A binder for this site on a Pseudomonadota acyl-CoA thioesterase has to cover exposed aromatic rings, pair with the backbone of an open strand edge, and accommodate the charged side chains around both. Every effect on binding described here is calculated, as is every structure, and none has been measured.

Target sequence: MGKPNKVRKVHTYIAPVRFTHTDPAGYVFFPRFFEMFQACVEDWFNNGLEVDYAKQILEYGVGLPTAHTDCDFLRPCKLGEQIEFSLSVEKVGNSSITIIFIGRVEGEDRLHAKSVLVAINTKDGKPVPISDELRNKLKAYQLFSTERF

Starting binder, an 84-residue minibinder: SIKVRDLSFRDRGLRIRVRIEEDPDRGLIIVYITIYSPRPGDRFRRSQEMIRVLELIVKHVPELAPFLNGPGRLTVRFRFVPED

At the start, the binder's first helix lies across target F29, F30, P31 and F34, while its fourth strand pairs with the target strand from A67 to F73. Mutations are always in the binder, and target residues are marked as such.

Candidate 1, I51Y with V58W, leaves predicted affinity about level. Both sit in the first helix. I51 packs against target F34 and E35, whereas tyrosine only grazes target F34 and Q38. Tryptophan meets target F29, as valine does. The added bulk brings no evident benefit, and the start remains the current lead.

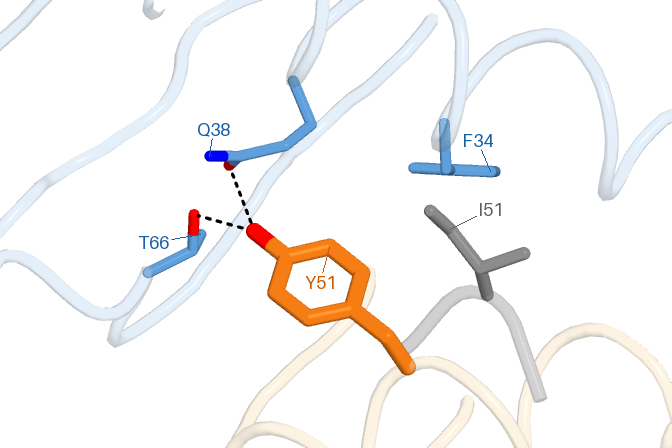
I51Y near target F34, Q38 and T66, with the old binder overlaid on the new pose, the old side chain gray, the new one orange and target residues blue. Each close-up shows one of several predicted models, with close polar atoms joined by dashes; the text goes by what most predictions agree on, which may be fewer bonds.

Candidate 2 combines F44A and V76W and is predicted to bind more weakly. Alanine in the loop still touches target T122, and tryptophan in the strand keeps valine's partners, target F30 and F73. Nearby, however, binder L74 loses its packing on those same rings, so the large indole may be crowding it. The pair is dropped.

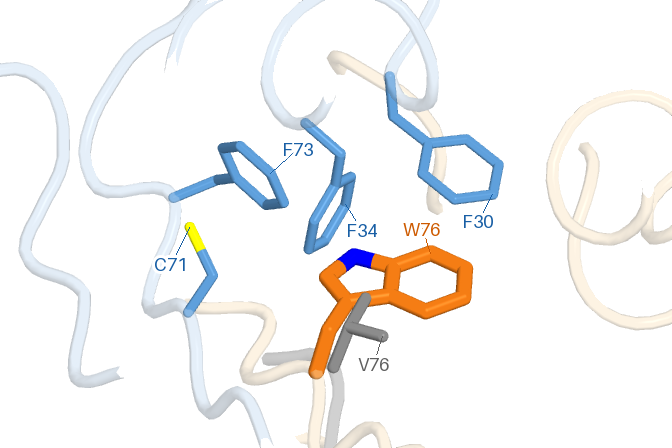
V76W with target F30, F34, C71 and F73.

With R73Q and R77K, candidate 3 ranks about even with the current lead, which stays. On the strand, glutamine takes over arginine's packing against target L74, and lysine preserves the salt bridge to target D70. Either positive side chain appears able to serve that aspartate.

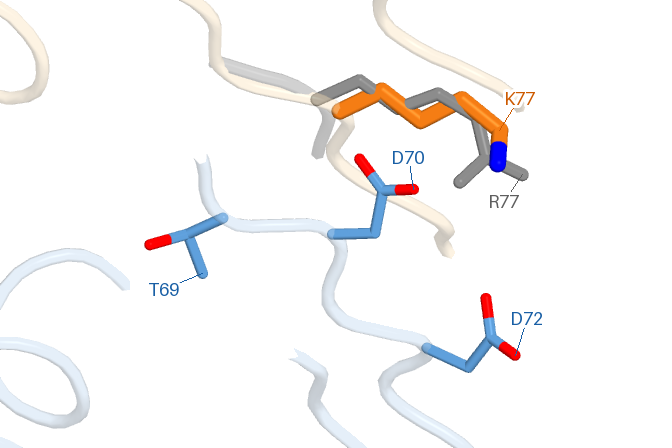
R77K with target T69, D70 and D72.

Candidate 4 carries F44Y and N69F, and predicted affinity falls. Tyrosine adds target I120 to the loop's contact with target T122. In the second helix, phenylalanine trades a hydrogen bond to target D23 for packing on target D23, Y27, V28 and F29. Covering a carboxylate with a nonpolar ring may outweigh the extra contact, though either mutation could be responsible. Neither is kept.

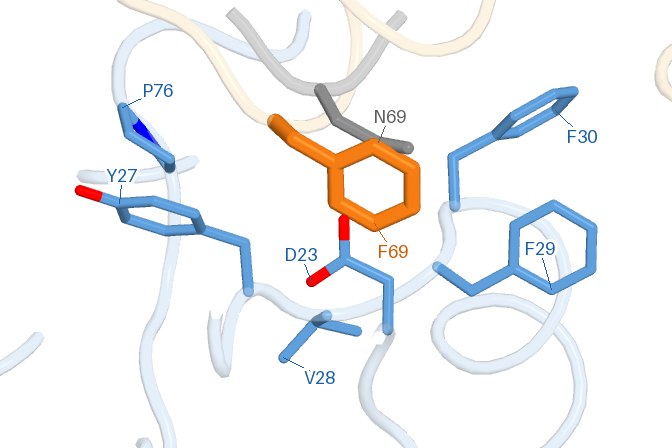
N69F with target D23, Y27, V28, F29, F30 and P76.

R43Y and R46Y, in candidate 5, make little difference to the score. Loop residue 43 goes from brushing target P65 to packing on it and target I120, while helix residue 46 largely lets go of that proline. Gain and loss may cancel, and the current lead stands.

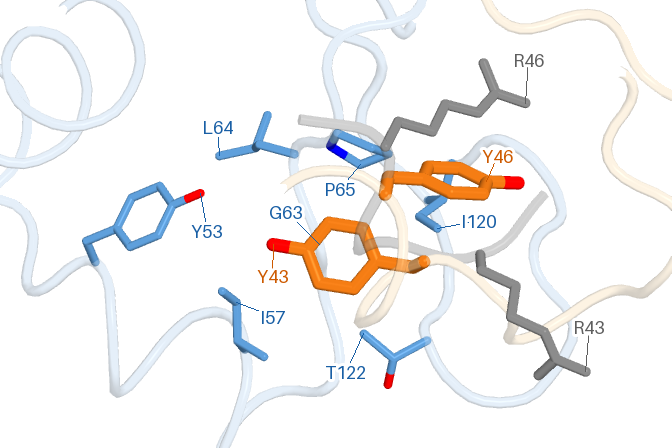
R43Y and R46Y with target Y53, I57, G63, L64, P65, I120 and T122.

Candidate 6, S47D plus L54F in the first helix, is predicted to bind about as tightly as the current lead and does not replace it. Aspartate rests against target Q38, which serine hardly reaches. Phenylalanine keeps target F30 and P31 but loses leucine's contact with target F34, so the larger residue covers no more of the patch.

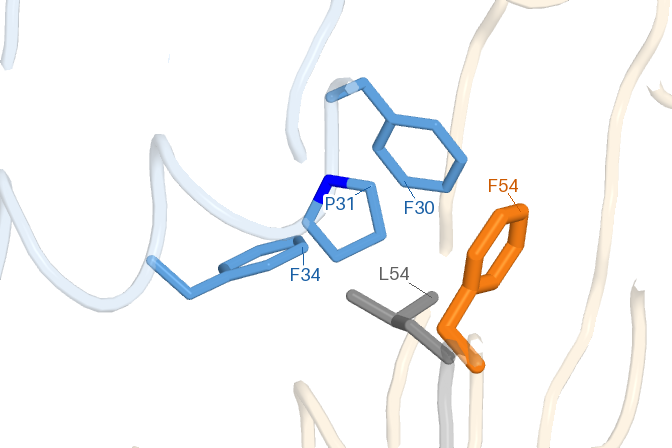
L54F with target F30, P31 and F34.

Candidate 7 brings G41S and F78I and is superior by the score. Where glycine only skims the target loop, serine packs on target D124 and forms a backbone hydrogen bond with it. Isoleucine, a good strand former, retains phenylalanine's packing on target F34 and backbone bond to target T69. Binder R79 also gains a salt bridge to target D70. The credit cannot be divided, and both mutations enter the current lead.

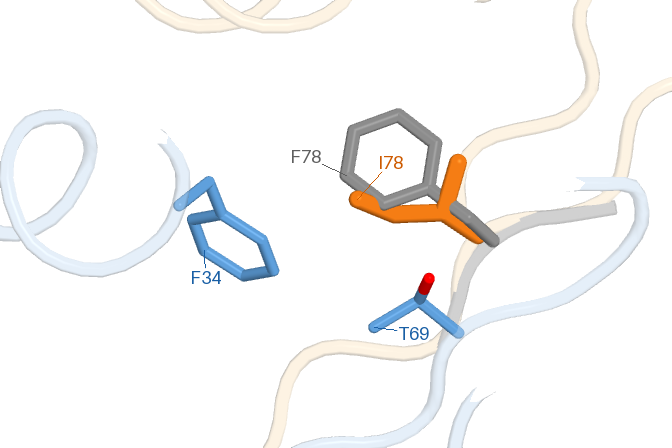
F78I with target F34 and T69.

For candidate 8, F44L with I51V, predicted affinity rises. In the current lead F44 touches target I57, G63, I120 and T122, of which leucine keeps only T122. Valine holds isoleucine's contacts with target F34 and E35. Meanwhile binder R46 gains a hydrogen bond to the backbone of target T66, and binder S47 packs on target Q38. The smaller side chains may let the helix settle better, and both are carried forward.

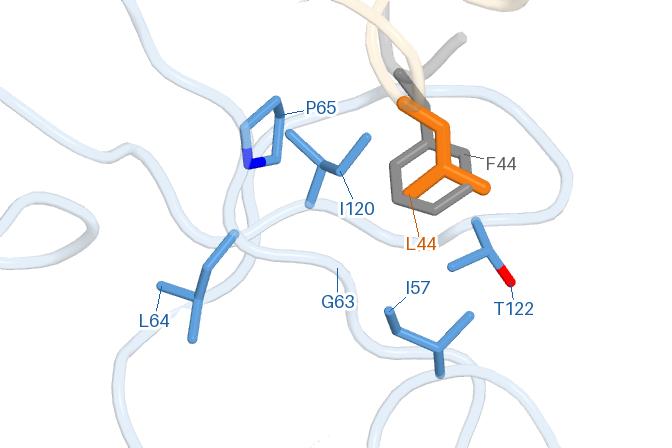
F44L with target I57, G63, L64, P65, I120 and T122.

Candidate 9, V51H and V58L, is inferior by the score and is set aside. Histidine keeps target E35 but exchanges target F34 for P31, and leucine keeps target F29 but exchanges target F30 for P31. Binder R43 and R46 lose their hydrogen bonds to the backbone at target G125 and T66, suggesting that the helix and its preceding loop have shifted.

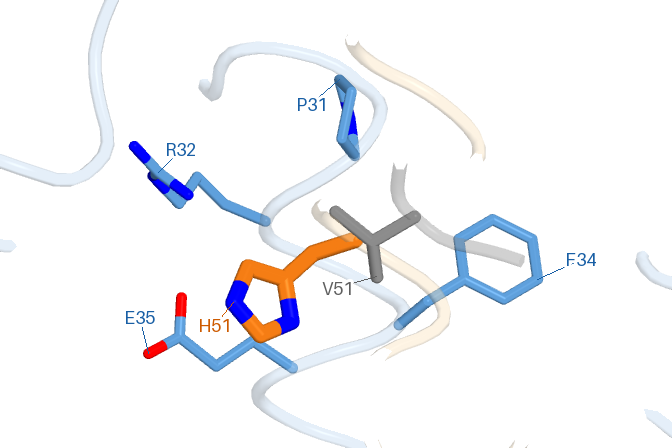
V51H with target P31, R32, F34 and E35.

L44Y and F80A give candidate 10 weaker predicted binding. Tyrosine leaves target T122 for P65, A67, V118 and I120. At the end of the paired strand, alanine loses both the packing and the backbone bond that F80 makes with target A67. The loop's hold on target G125 goes too. The wider reach of tyrosine apparently fails to repay these losses, so the current lead is retained.

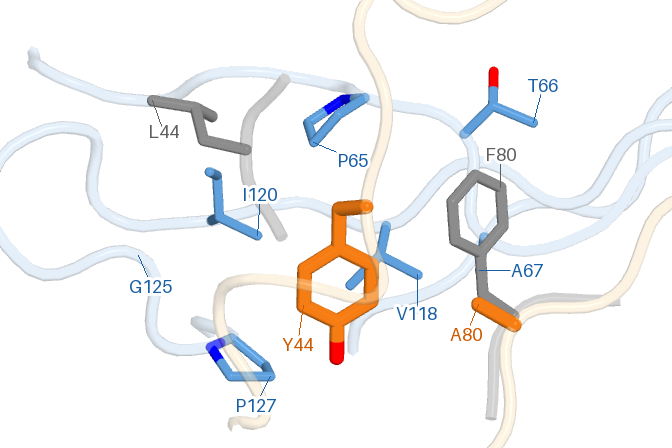
L44Y and F80A with target P65, T66, A67, V118, I120, G125 and P127, the old binder overlaid on the new pose.

Candidate 11 pairs V76A with F80D, and predicted affinity drops. Both strand positions keep their backbone bonds, but alanine reaches only target F30, where valine also meets target F34 and F73, and aspartate gives up the packing on target A67. Strand pairing seems to need nonpolar side-chain support here. Both mutations are discarded.

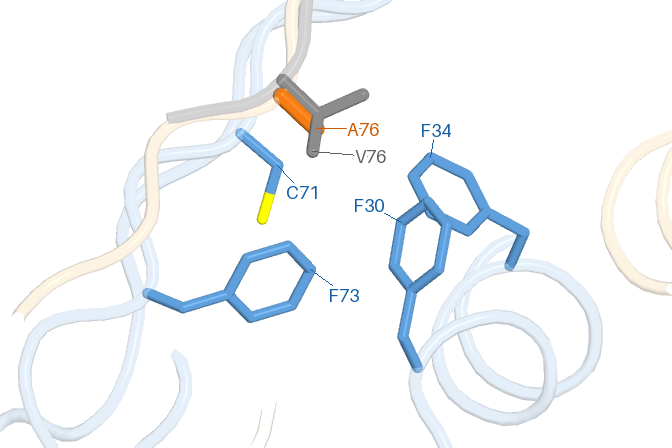
V76A with target F30, F34, C71 and F73.

Candidate 12, with T75R and V76I, is predicted to bind more tightly. Arginine turns threonine's hydrogen bond with target D72 into a salt bridge. Isoleucine keeps all of valine's partners and may fill the space among the rings more snugly. In the second helix, binder L64 and A65 now contact target F30 and F29, respectively. Both mutations join the current lead, their separate contributions unknown.

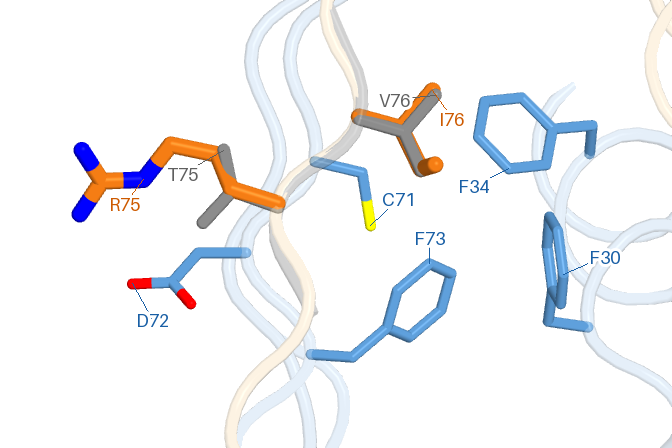
V76I and T75R with target F30, F34, C71, D72 and F73.

G70K and D84N make candidate 13 inferior by the score, and it is not adopted. Neither loop position has a steady target contact beforehand, and afterward only the lysine brushes target L74. Yet binder R75 loses its salt bridge, and the new L64 and A65 contacts disappear. Direct contacts at the mutated sites do not explain this; the loop may need glycine's flexibility.

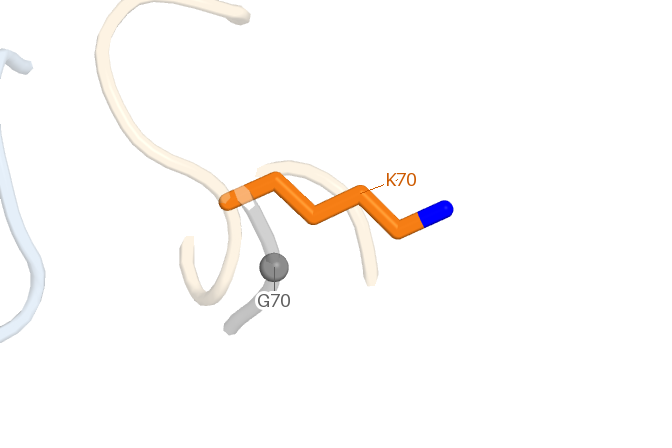
G70K, with no target residue near enough to draw.

Candidate 14, V58A with N69R, shows essentially unchanged predicted affinity. Alanine still touches target F29 and F30. Arginine replaces the hydrogen bond to target D23 with a salt bridge and adds target A25 to the packing on target Y27. Binder R46 loses its bond to target T66, perhaps offsetting any gain. The current lead stays.

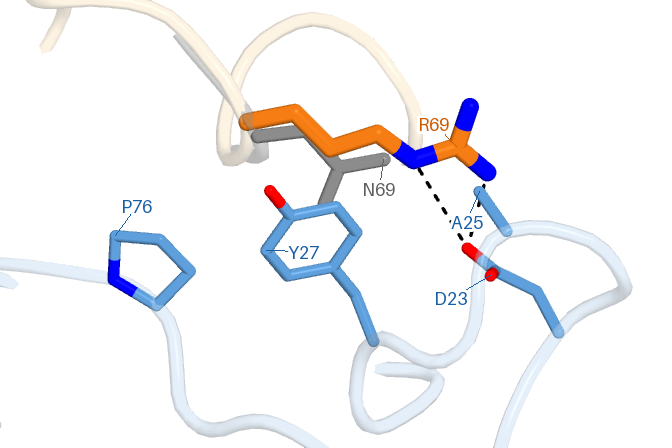
N69R with target D23, A25, Y27 and P76.

Predicted affinity falls for candidate 15, which carries A65P and F80V. Proline, often disruptive in a helix, loses alanine's packing on target F29 and only grazes target F30. Valine preserves the backbone bond to target A67, but binder M50 loses target F34 and binder L44 loses target T122. Either mutation could have unsettled the fit, and neither is kept.

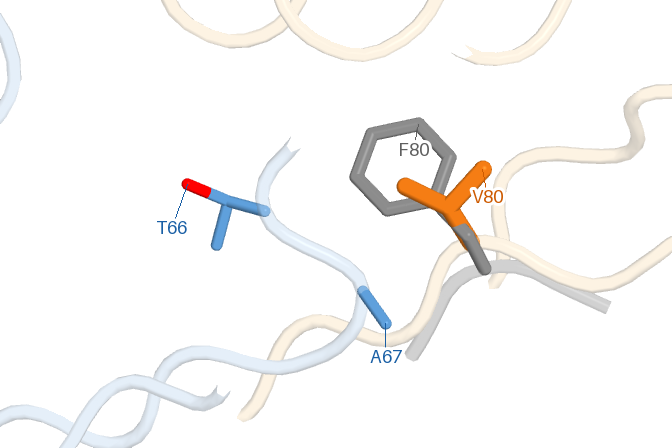
F80V with target T66 and A67.

Candidate 16, M50V plus L68V, is predicted to bind more weakly and is also dropped. V50 still meets target F34. V68 keeps target F30 but trades leucine's reach to target F73 for F29, and binder L64 and A65 lose their contacts. Valine is shorter and less suited to helices than either original residue, which may account for the decline.

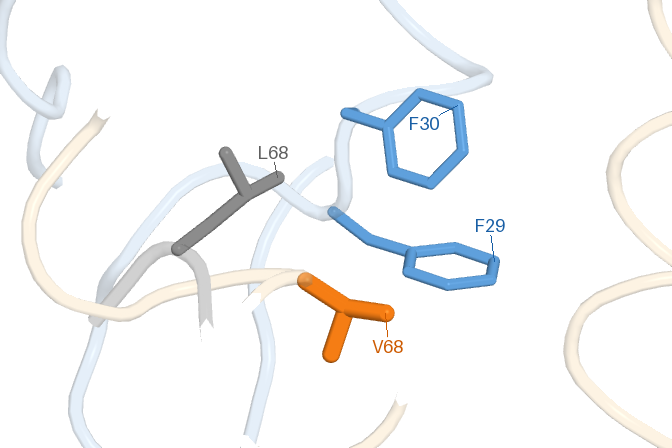
L68V with target F29 and F30, the old binder overlaid on the new pose.

The best design is candidate 12, which accumulates G41S, F44L, T75R, V76I, I51V and F78I. It is far superior to the start by the score, and its interface is predicted with confidence.

Final sequence: SIKVRDLSFRDRGLRIRVRIEEDPDRGLIIVYITIYSPRPSDRLRRSQEMVRVLELIVKHVPELAPFLNGPGRLRIRIRFVPED

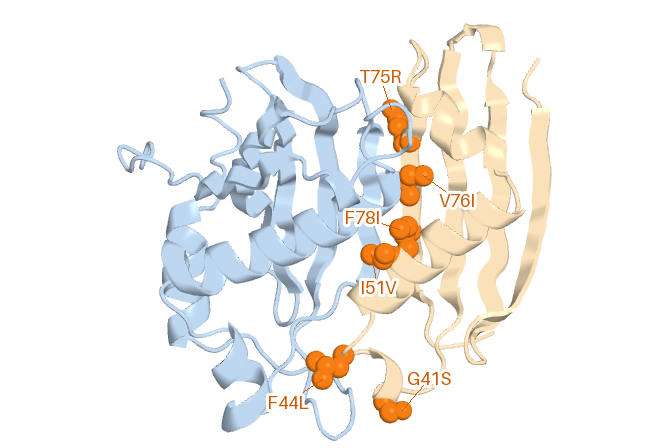
The final complex, with the target pale blue, the binder pale orange and side chains that differ from the start as orange spheres.

The predictions favor covering target F29, F30, F34 and F73 with mostly medium-sized aliphatic side chains: binder M50, V51, L54, V58, L68, L74, I76 and I78. They favor backbone pairing through binder 74, 76, 78 and 80, with positive residues at 75, 77 and 79 facing target D72 and D70. At the rim, the favored design has leucine at 44, arginines at 43 and 46 bonding to the target backbone, E55 opposite target R32, and a hydrogen-bond donor at 69 for target D23.

Because mutations come in pairs, the cautions are provisional. The predictions disfavor candidates with alanine or tryptophan at 76, alanine or tyrosine at 44, histidine at 51, phenylalanine at 69, proline at 65, valine at 50 and 68, or a replacement for G70 or F80. Extra aromatic bulk never raises predicted affinity in these candidates.